Mutational analysis of a minibinder against an SSCRP protein from Diaporthe

Target sequence: MHTLIFAHLILVQLGVTATRSPLKRELDKVVCRIPGYDHANKGTVEDGIAYLRGHDPQEVDVCHQPGGGGCPSRVSCDKSAAIYVCNDDPDHDKTLGLSDVADRAQSILDTEGCVWHPSTSHVVQGQAFDDGGWNVIVGIKNGDSC

Starting binder sequence: MYFALSDLTRQEDGYYFVYRLNEDGTPGDIVAALYVRNGKIYPAQGFELFANLDLDREDLRARRAR

The two are predicted to dock like this:
């Protein structure tokens, strides 16, 4: 014999906890799923990040062009999982540290919307921007391979 | 704060995201990234199709990438 008790639930699950969740936004200049690039295996991109952090010399030059969108450089690629660095400043070439490029690539991997799980492995695709006018892309440019 | 695209030429140098407005007027998906430099607007890498963006588009808004 089951007795149903109708509790008068006055629930005031009152949330004074209008807590802004702690933001992971030390750098939130990231967009995911940008046009012109396919996704890459996340683990292979992680190997690329480690490669950049250990690289000697650390310096990479990225040229500018007057219309913006300067010479994109592919700084890591394995199994069609690539890391690109690009200069959007129309006036200045940049000399960048490959560890700084790796940090931007990592921020893409740390951005929830940029990583997903289409079958048995995680994949990643996105772009991170730096206040200095340069950016990093993780993925594989359409038509590119390695 | 989201602002009209025509205001981009008065903004500080830096990256800006362009949002398409939802039907209710709230900002929706990011549709482009732009670099502003000395009051001029350049598409970020990957967004070259936006090189001739009509700044009078009323369905778009911009905000500094943060």
């Amino acid at each position: 014999m089951h007795t149903l008790i109708f509790a008068h639930l006055i629930l005031v699950q009152l949330g004074v906890t209008a807590t802004r969740s702690p933001l992971k936004r030390e750098l939130d200049k990231v967009v995911c799923r940008i046009p012109g690039y396919d996704h890459a295996n996340k683990g292979t991109v992680e190997d690329g990040i480690a490669y950049l952090r250990g690289h000697d010399p650390q310096e990479v030059d990225v040229c500018h062009q007057p219309g913006g969108g300067g010479c994109p450089s592919r700084v890591s690629c394995d199994k069609s999982a690539a890391i690109y660095v690009c200069n959007d400043d129309p006036d200045h070439d940049k000399t960048l540290g490959l560890s700084d490029v790796a940090d931007r690539a990592q921020s893409i991997l740390d951005t929830e919307g940029c990583v997903w799980h289409p079958s048995t492995s995680h994949v990643v695709q996105g772009q991170a921007f730096d206040d200095g006018g340069w950016n990093v892309i993780v993925g594989i440019k359409n038509g590119d391979s390695c | 704060m989201y602002f009209a695209l025509s205001d981009l030429t008065r903004q500080e140098d830096g990256y800006y995201f362009v949002y398409r407005l939802n039907e209710d007027g709230t900002p929706g998906d990011i549709v482009a990234a732009l670099y502003v430099r000395n009051g001029k607007i350049y598409p970020a890498q990957g967004f070259e199709l936006f090189a001739n963006l009509d700044l009078d588009r009323e369905d778009l808004r911009a905000r500094r990438a943060r």

The site combined target strand residues, including V31, C86, Q127, F129 and I137, with loops bearing I34 and P35, the glycines G67 to G69, and the acidic stretch D88 to D91. All structures and binding effects reported here were computed, not measured. Each design was compared with the template, the best binder up to that point. Mutations always refer to the binder.

Design 1 was Y15Q/A44H. Y15, on the first strand, lay against target D88, F129, D130, G133 and W134 and hydrogen bonded to D88 and the backbone of the last two, while loop residue A44 touched target F129. The pair was predicted to weaken binding greatly. No reliable pose emerged, so neither mutation could be singled out.

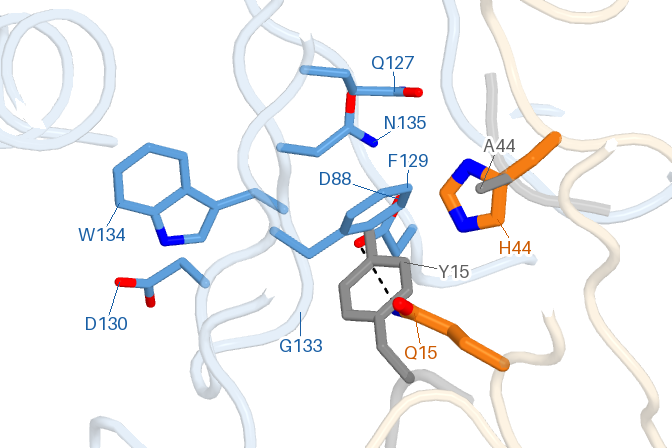
Y15Q/A44H near target D88, F129 and W134, with old side chains in gray, new ones in orange and target residues in blue. Throughout, dashed lines are the polar contacts of just the one model drawn; the description keeps to bonds found in a majority of the models.

Design 2, Y15R/F47Y, replaced the same tyrosine and a loop phenylalanine that contacted target V31, I34 and P35. Introducing these mutations sharply lowered the predicted affinity. The complex could not be modelled with confidence, leaving the cause unclear.

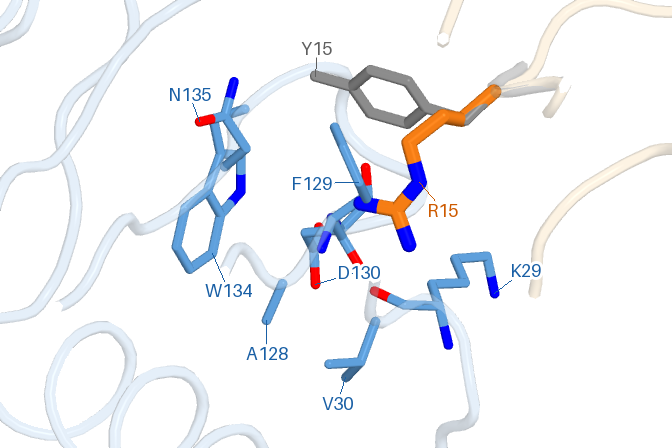
Y15R, laid onto the earlier pose, near target F129, D130 and W134.

Design 3 was R37K/L49Q. R37, on the second strand, formed salt bridges with target D89 and D91, touched P90 and hydrogen bonded to H92; loop residue L49 had no steady contact. Interaction with the target was predicted to be favoured, and this design became the template. K37 kept those interactions and added packing against D89, Q49 made no stable contact, and binder F47 lost target V31. Lysine may fit the acidic loop more closely, although neither mutation was tested alone.

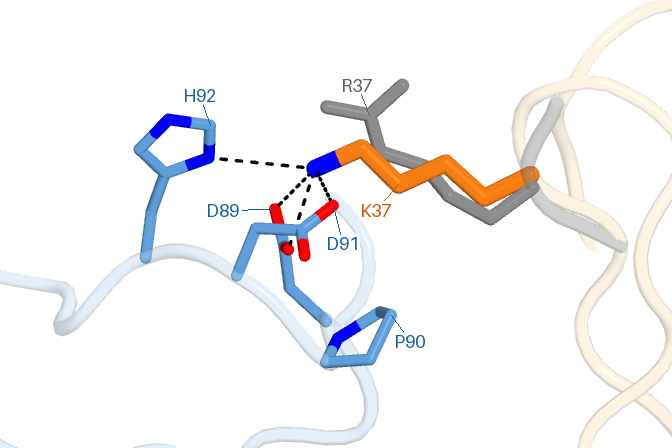
R37K beside target D89, P90, D91 and H92.

Design 4, Y15F/F17I, removed the Y15 hydroxyl and shrank its strand neighbour F17, which rested on target K29, V31 and F129. Predicted binding went down steeply. F15 kept its packing but lost its hydrogen bonds, and I17 no longer reached K29; binder R64 gained a salt bridge to target D131. Reduced coverage by I17 may have contributed, but the two effects could not be separated.

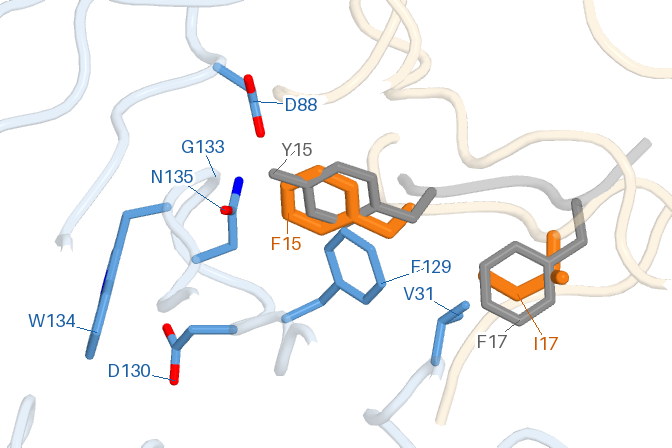
Y15F/F17I with target V31, D88, F129 and W134.

Design 5 was Q45W/A65Y. Loop residue Q45 contacted target C86 and I137 and made backbone hydrogen bonds with D88 and Q127, whereas A65, near the C terminus, only grazed target K29. The variant was predicted to bind far less avidly than the template. Its placement was uncertain, so crowding by the two large rings remained a conjecture.

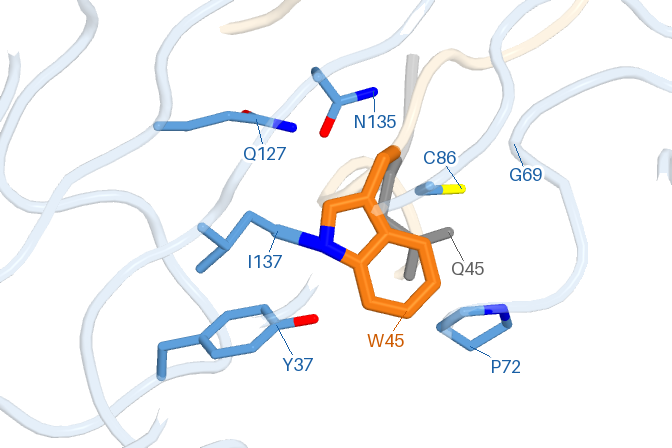
Q45W among target P72, C86, Q127 and I137.

Design 6, Y42M/Q45K, changed that glutamine along with Y42, a third-strand residue covering target G67, G68 and P90. The pair weakened modelled binding. M42 lost G68, K45 traded I137 for P72 and came close to target K141, and binder Y15 lost its hydrogen bond to target W134. Repulsion between the lysines and thinner packing were plausible causes.

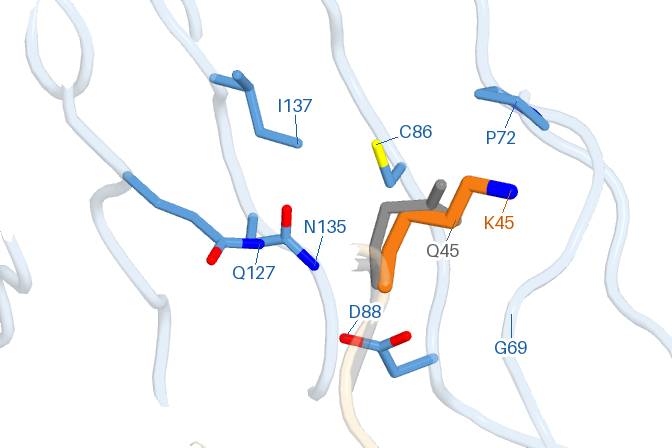
Q45K near target P72, C86 and I137.

Design 7 was F47W/A65V. In the template, F47 touched target I34 and P35, and A65 brushed K29. Introducing the pair raised the predicted affinity, and both mutations were carried forward. W47 kept both contacts, regained target V31 and hydrogen bonded to Q127, while V65 settled against K29. The indole probably suited this patch by offering both a broad nonpolar face and a hydrogen bond donor, though V65 may have shared in the gain.

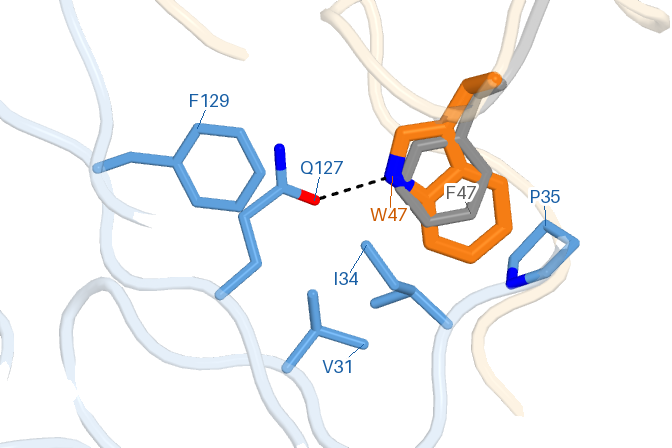
F47W with target V31, I34, P35 and Q127.

Design 8, T9D/I30P, altered a helix residue with no steady target contact and a loop isoleucine that leaned on target V31. The interaction was computed to be disfavoured. Neither new residue held a contact with the target. Loss of the hydrophobic contact with V31 was a likely reason, and proline may also have constrained the loop.

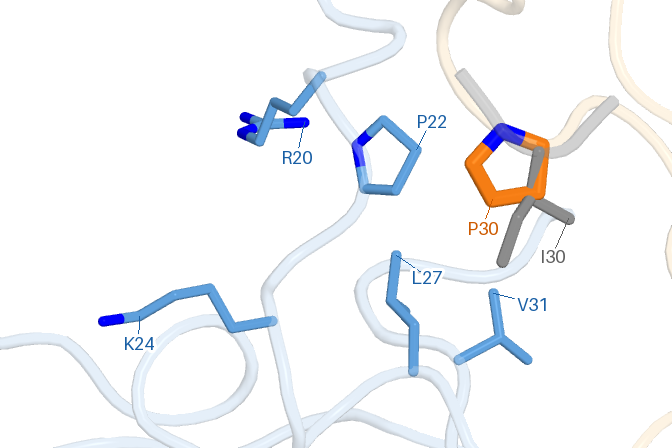
I30P near target L27 and V31.

Design 9 was W47Y/Q49E. W47 spanned target V31, I34 and P35 and bonded to Q127, while Q49 skimmed P35. Predicted binding went down. Y47 retained only P35, and E49 made no lasting contact. Like phenylalanine, tyrosine appeared too small to cover the patch and reach Q127, although the added charge at position 49 may also have mattered.

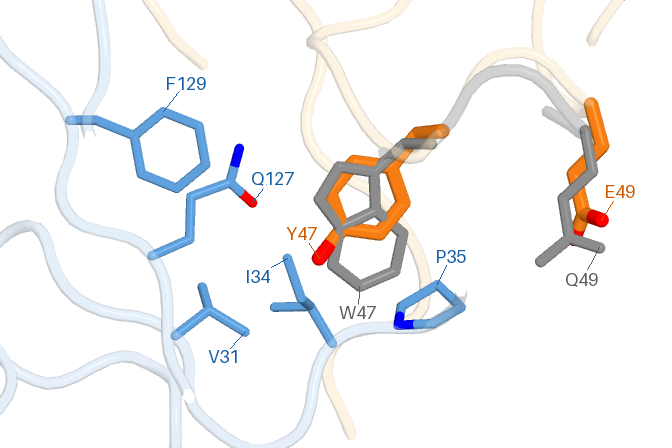
W47Y/Q49E beside target V31, I34, P35 and Q127.

Design 10 was Y15R/D29N. Y15 retained its original contacts and now also hydrogen bonded to target N135; binder loop residue D29 had no steady partner. The variant was expected to bind much less avidly than the template. Both designs containing R15 thus lacked a reliable pose, suggesting that arginine fitted poorly despite the nearby target aspartates.

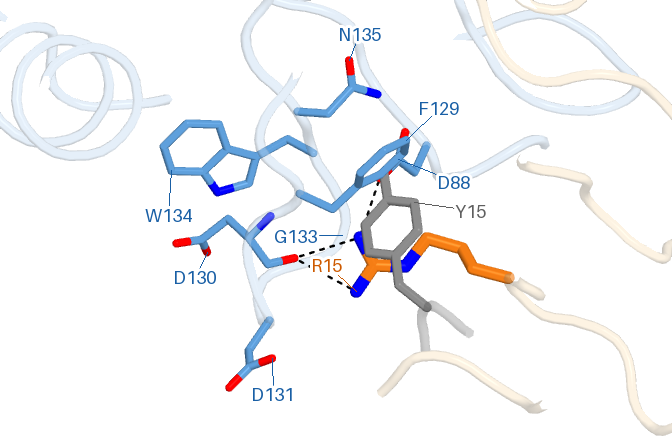
Y15R among target D88, F129, D130 and N135.

Design 11, Y19F/Y42G, changed a first-strand tyrosine with no stable contact and removed the Y42 ring from target P90. The mutations greatly weakened predicted binding. Neither new residue engaged the target, and binder K37 lost its packing against D89. New contacts from binder A44 to target F129 and binder R64 to target D131 did not compensate. Glycine probably left P90 less covered and may have loosened the strand.

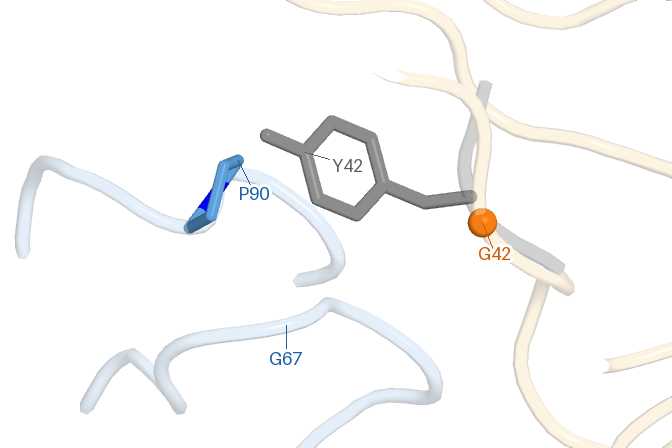
Y42G with target G67 and P90.

Design 12 was Y15S/R66N. It replaced Y15, with its extensive packing and hydrogen bonds, and the terminal R66, which lightly touched target K29 and D131. Introducing the pair raised the computed affinity, making this the new template. S15 only grazed target D88 and F129, and N66 remained peripheral. Elsewhere, binder F17 gained target K29, binder A44 gained F129, and binder P43 formed a backbone hydrogen bond with target G69, while binder Q45 lost its bond to D88. The small serine may have let the binder settle differently, though N66 could have contributed. The tyrosine's hydrogen bonds were evidently dispensable here, so their loss was a doubtful explanation for design 4.

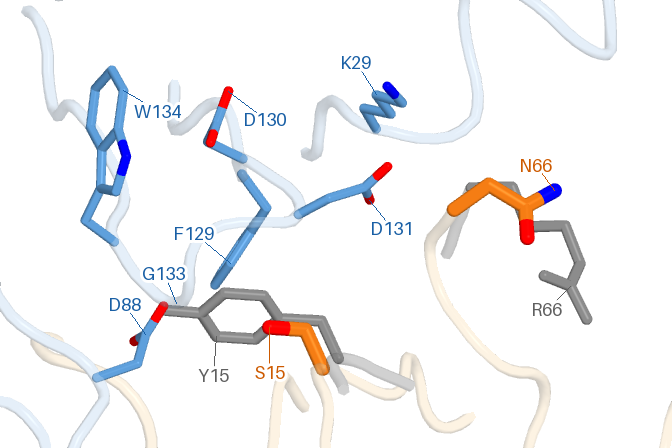
Y15S/R66N near target K29, D88, F129 and D131.

Design 13 was K37R/Q45L. K37 lay against target D89 and P90 and paired with D89 and D91. Q45 now hydrogen bonded to target Y37, contacted G69, P72, C86 and I137, and kept its backbone bond to Q127. The interaction was predicted to be strongly disfavoured. R37 kept the salt bridges and bonded to H92 but lost packing against D89, and L45 lost Y37 and G69. Position 45 seemed to need a polar tip, although the return to arginine may have added to the loss.

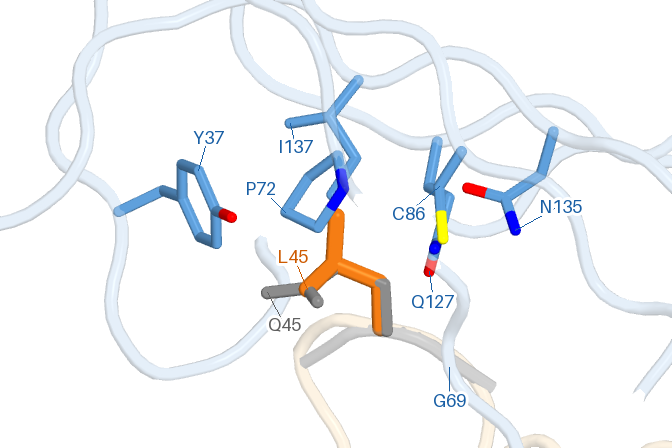
Q45L among target Y37, G69, P72 and I137.

Design 14, F17W/Y35Q, changed two strand aromatics. F17 covered target K29, V30, V31 and F129, and Y35 lay against target D88, P90 and G133. Modelled binding fell sharply. No trustworthy pose was obtained, so excess bulk at position 17 and loss of the ring at 35 both remained possible causes.

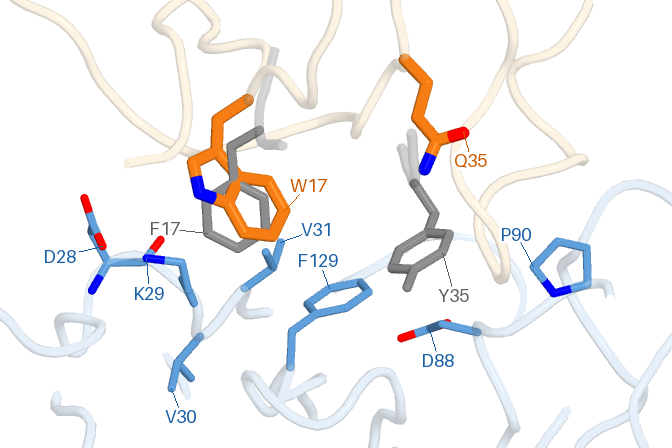
F17W/Y35Q with target K29, V31, D88, P90 and F129.

Design 15 was P43R/Q45D. P43, on the third strand, made the backbone bond to target G69, and Q45 sat between target Y37, P72, C86 and I137. The variant was predicted to bind far less avidly than the template. The pose shifted, R43 merely brushed G68 and G69, and D45 kept only P72 and the backbone bond to Q127. Aspartate was probably too short and too charged for this partly nonpolar pocket, and the lost G69 bond may have compounded the effect.

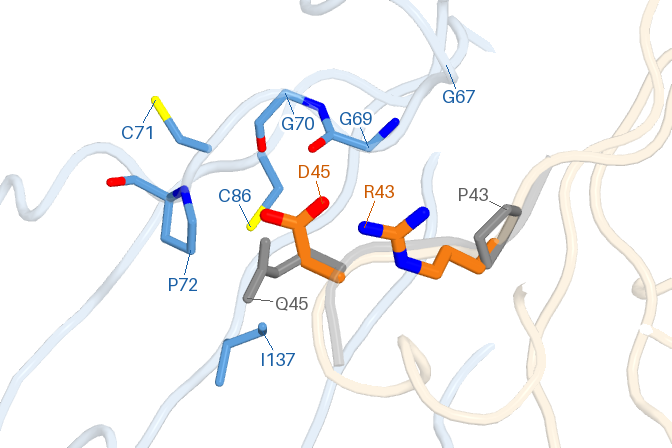
P43R/Q45D near target G69, P72, C86 and I137.

Design 16, I30V/Y35F, trimmed the residue touching target V31 and removed the hydroxyl from the ring against target D88, P90 and G133. The pair left predicted binding essentially unchanged, and the template was kept. Both new residues preserved those contacts, and binder Q45 gained a hydrogen bond to the backbone of target G70. Nonpolar packing appeared sufficient at both positions.

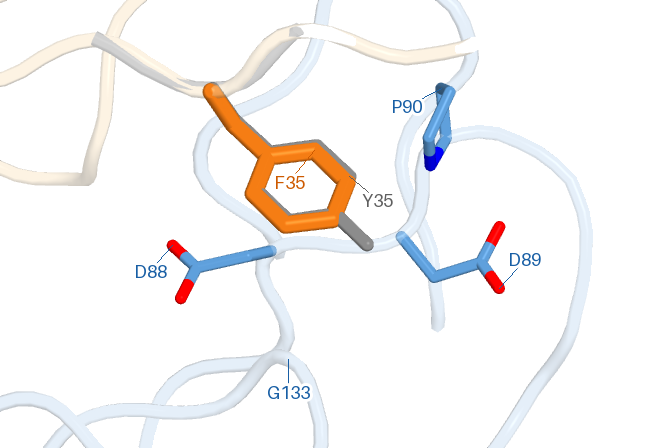
Y35F against target D88, P90 and G133.

Design 12 was the best overall. It carried Y15S/R37K/F47W/L49Q/A65V/R66N, had a confidently modelled interface and was predicted to bind far better than the starting binder.

Final binder sequence: MYFALSDLTRQEDGSYFVYRLNEDGTPGDIVAALYVKNGKIYPAQGWEQFANLDLDREDLRARRVN

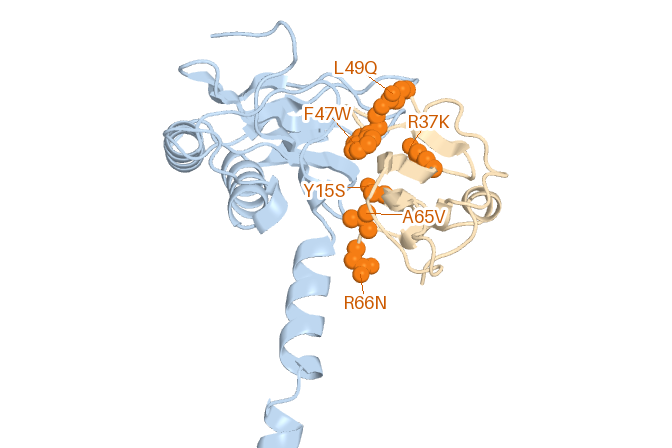
The final complex, with the target in pale blue, the binder in pale orange and side chains that differ from the start as orange spheres.

Because mutations came in pairs, individual preferences remained inferences. The predictions favoured nonpolar cover of the target surface around V31 and F129, supplied by binder F17, A33, A44 and isoleucine or valine at 30, with W47 extending to target I34, P35 and Q127 and V65 touching target K29. At the target's acidic loop they favoured a positive charge at binder position 37, preferably lysine, and aromatic rings at 35 and 42 against target P90. Binder P43 supplied a backbone bond to target G69, and the long, neutral, polar Q45 was present in every design that improved. At position 15, the small serine accompanied a gain, whereas glutamine, arginine and phenylalanine accompanied large losses. The predictions also argued against replacing F17, placing proline at 30, stripping the rings from 35 or 42, shrinking W47, or putting a charged or hydrophobic side chain at 45.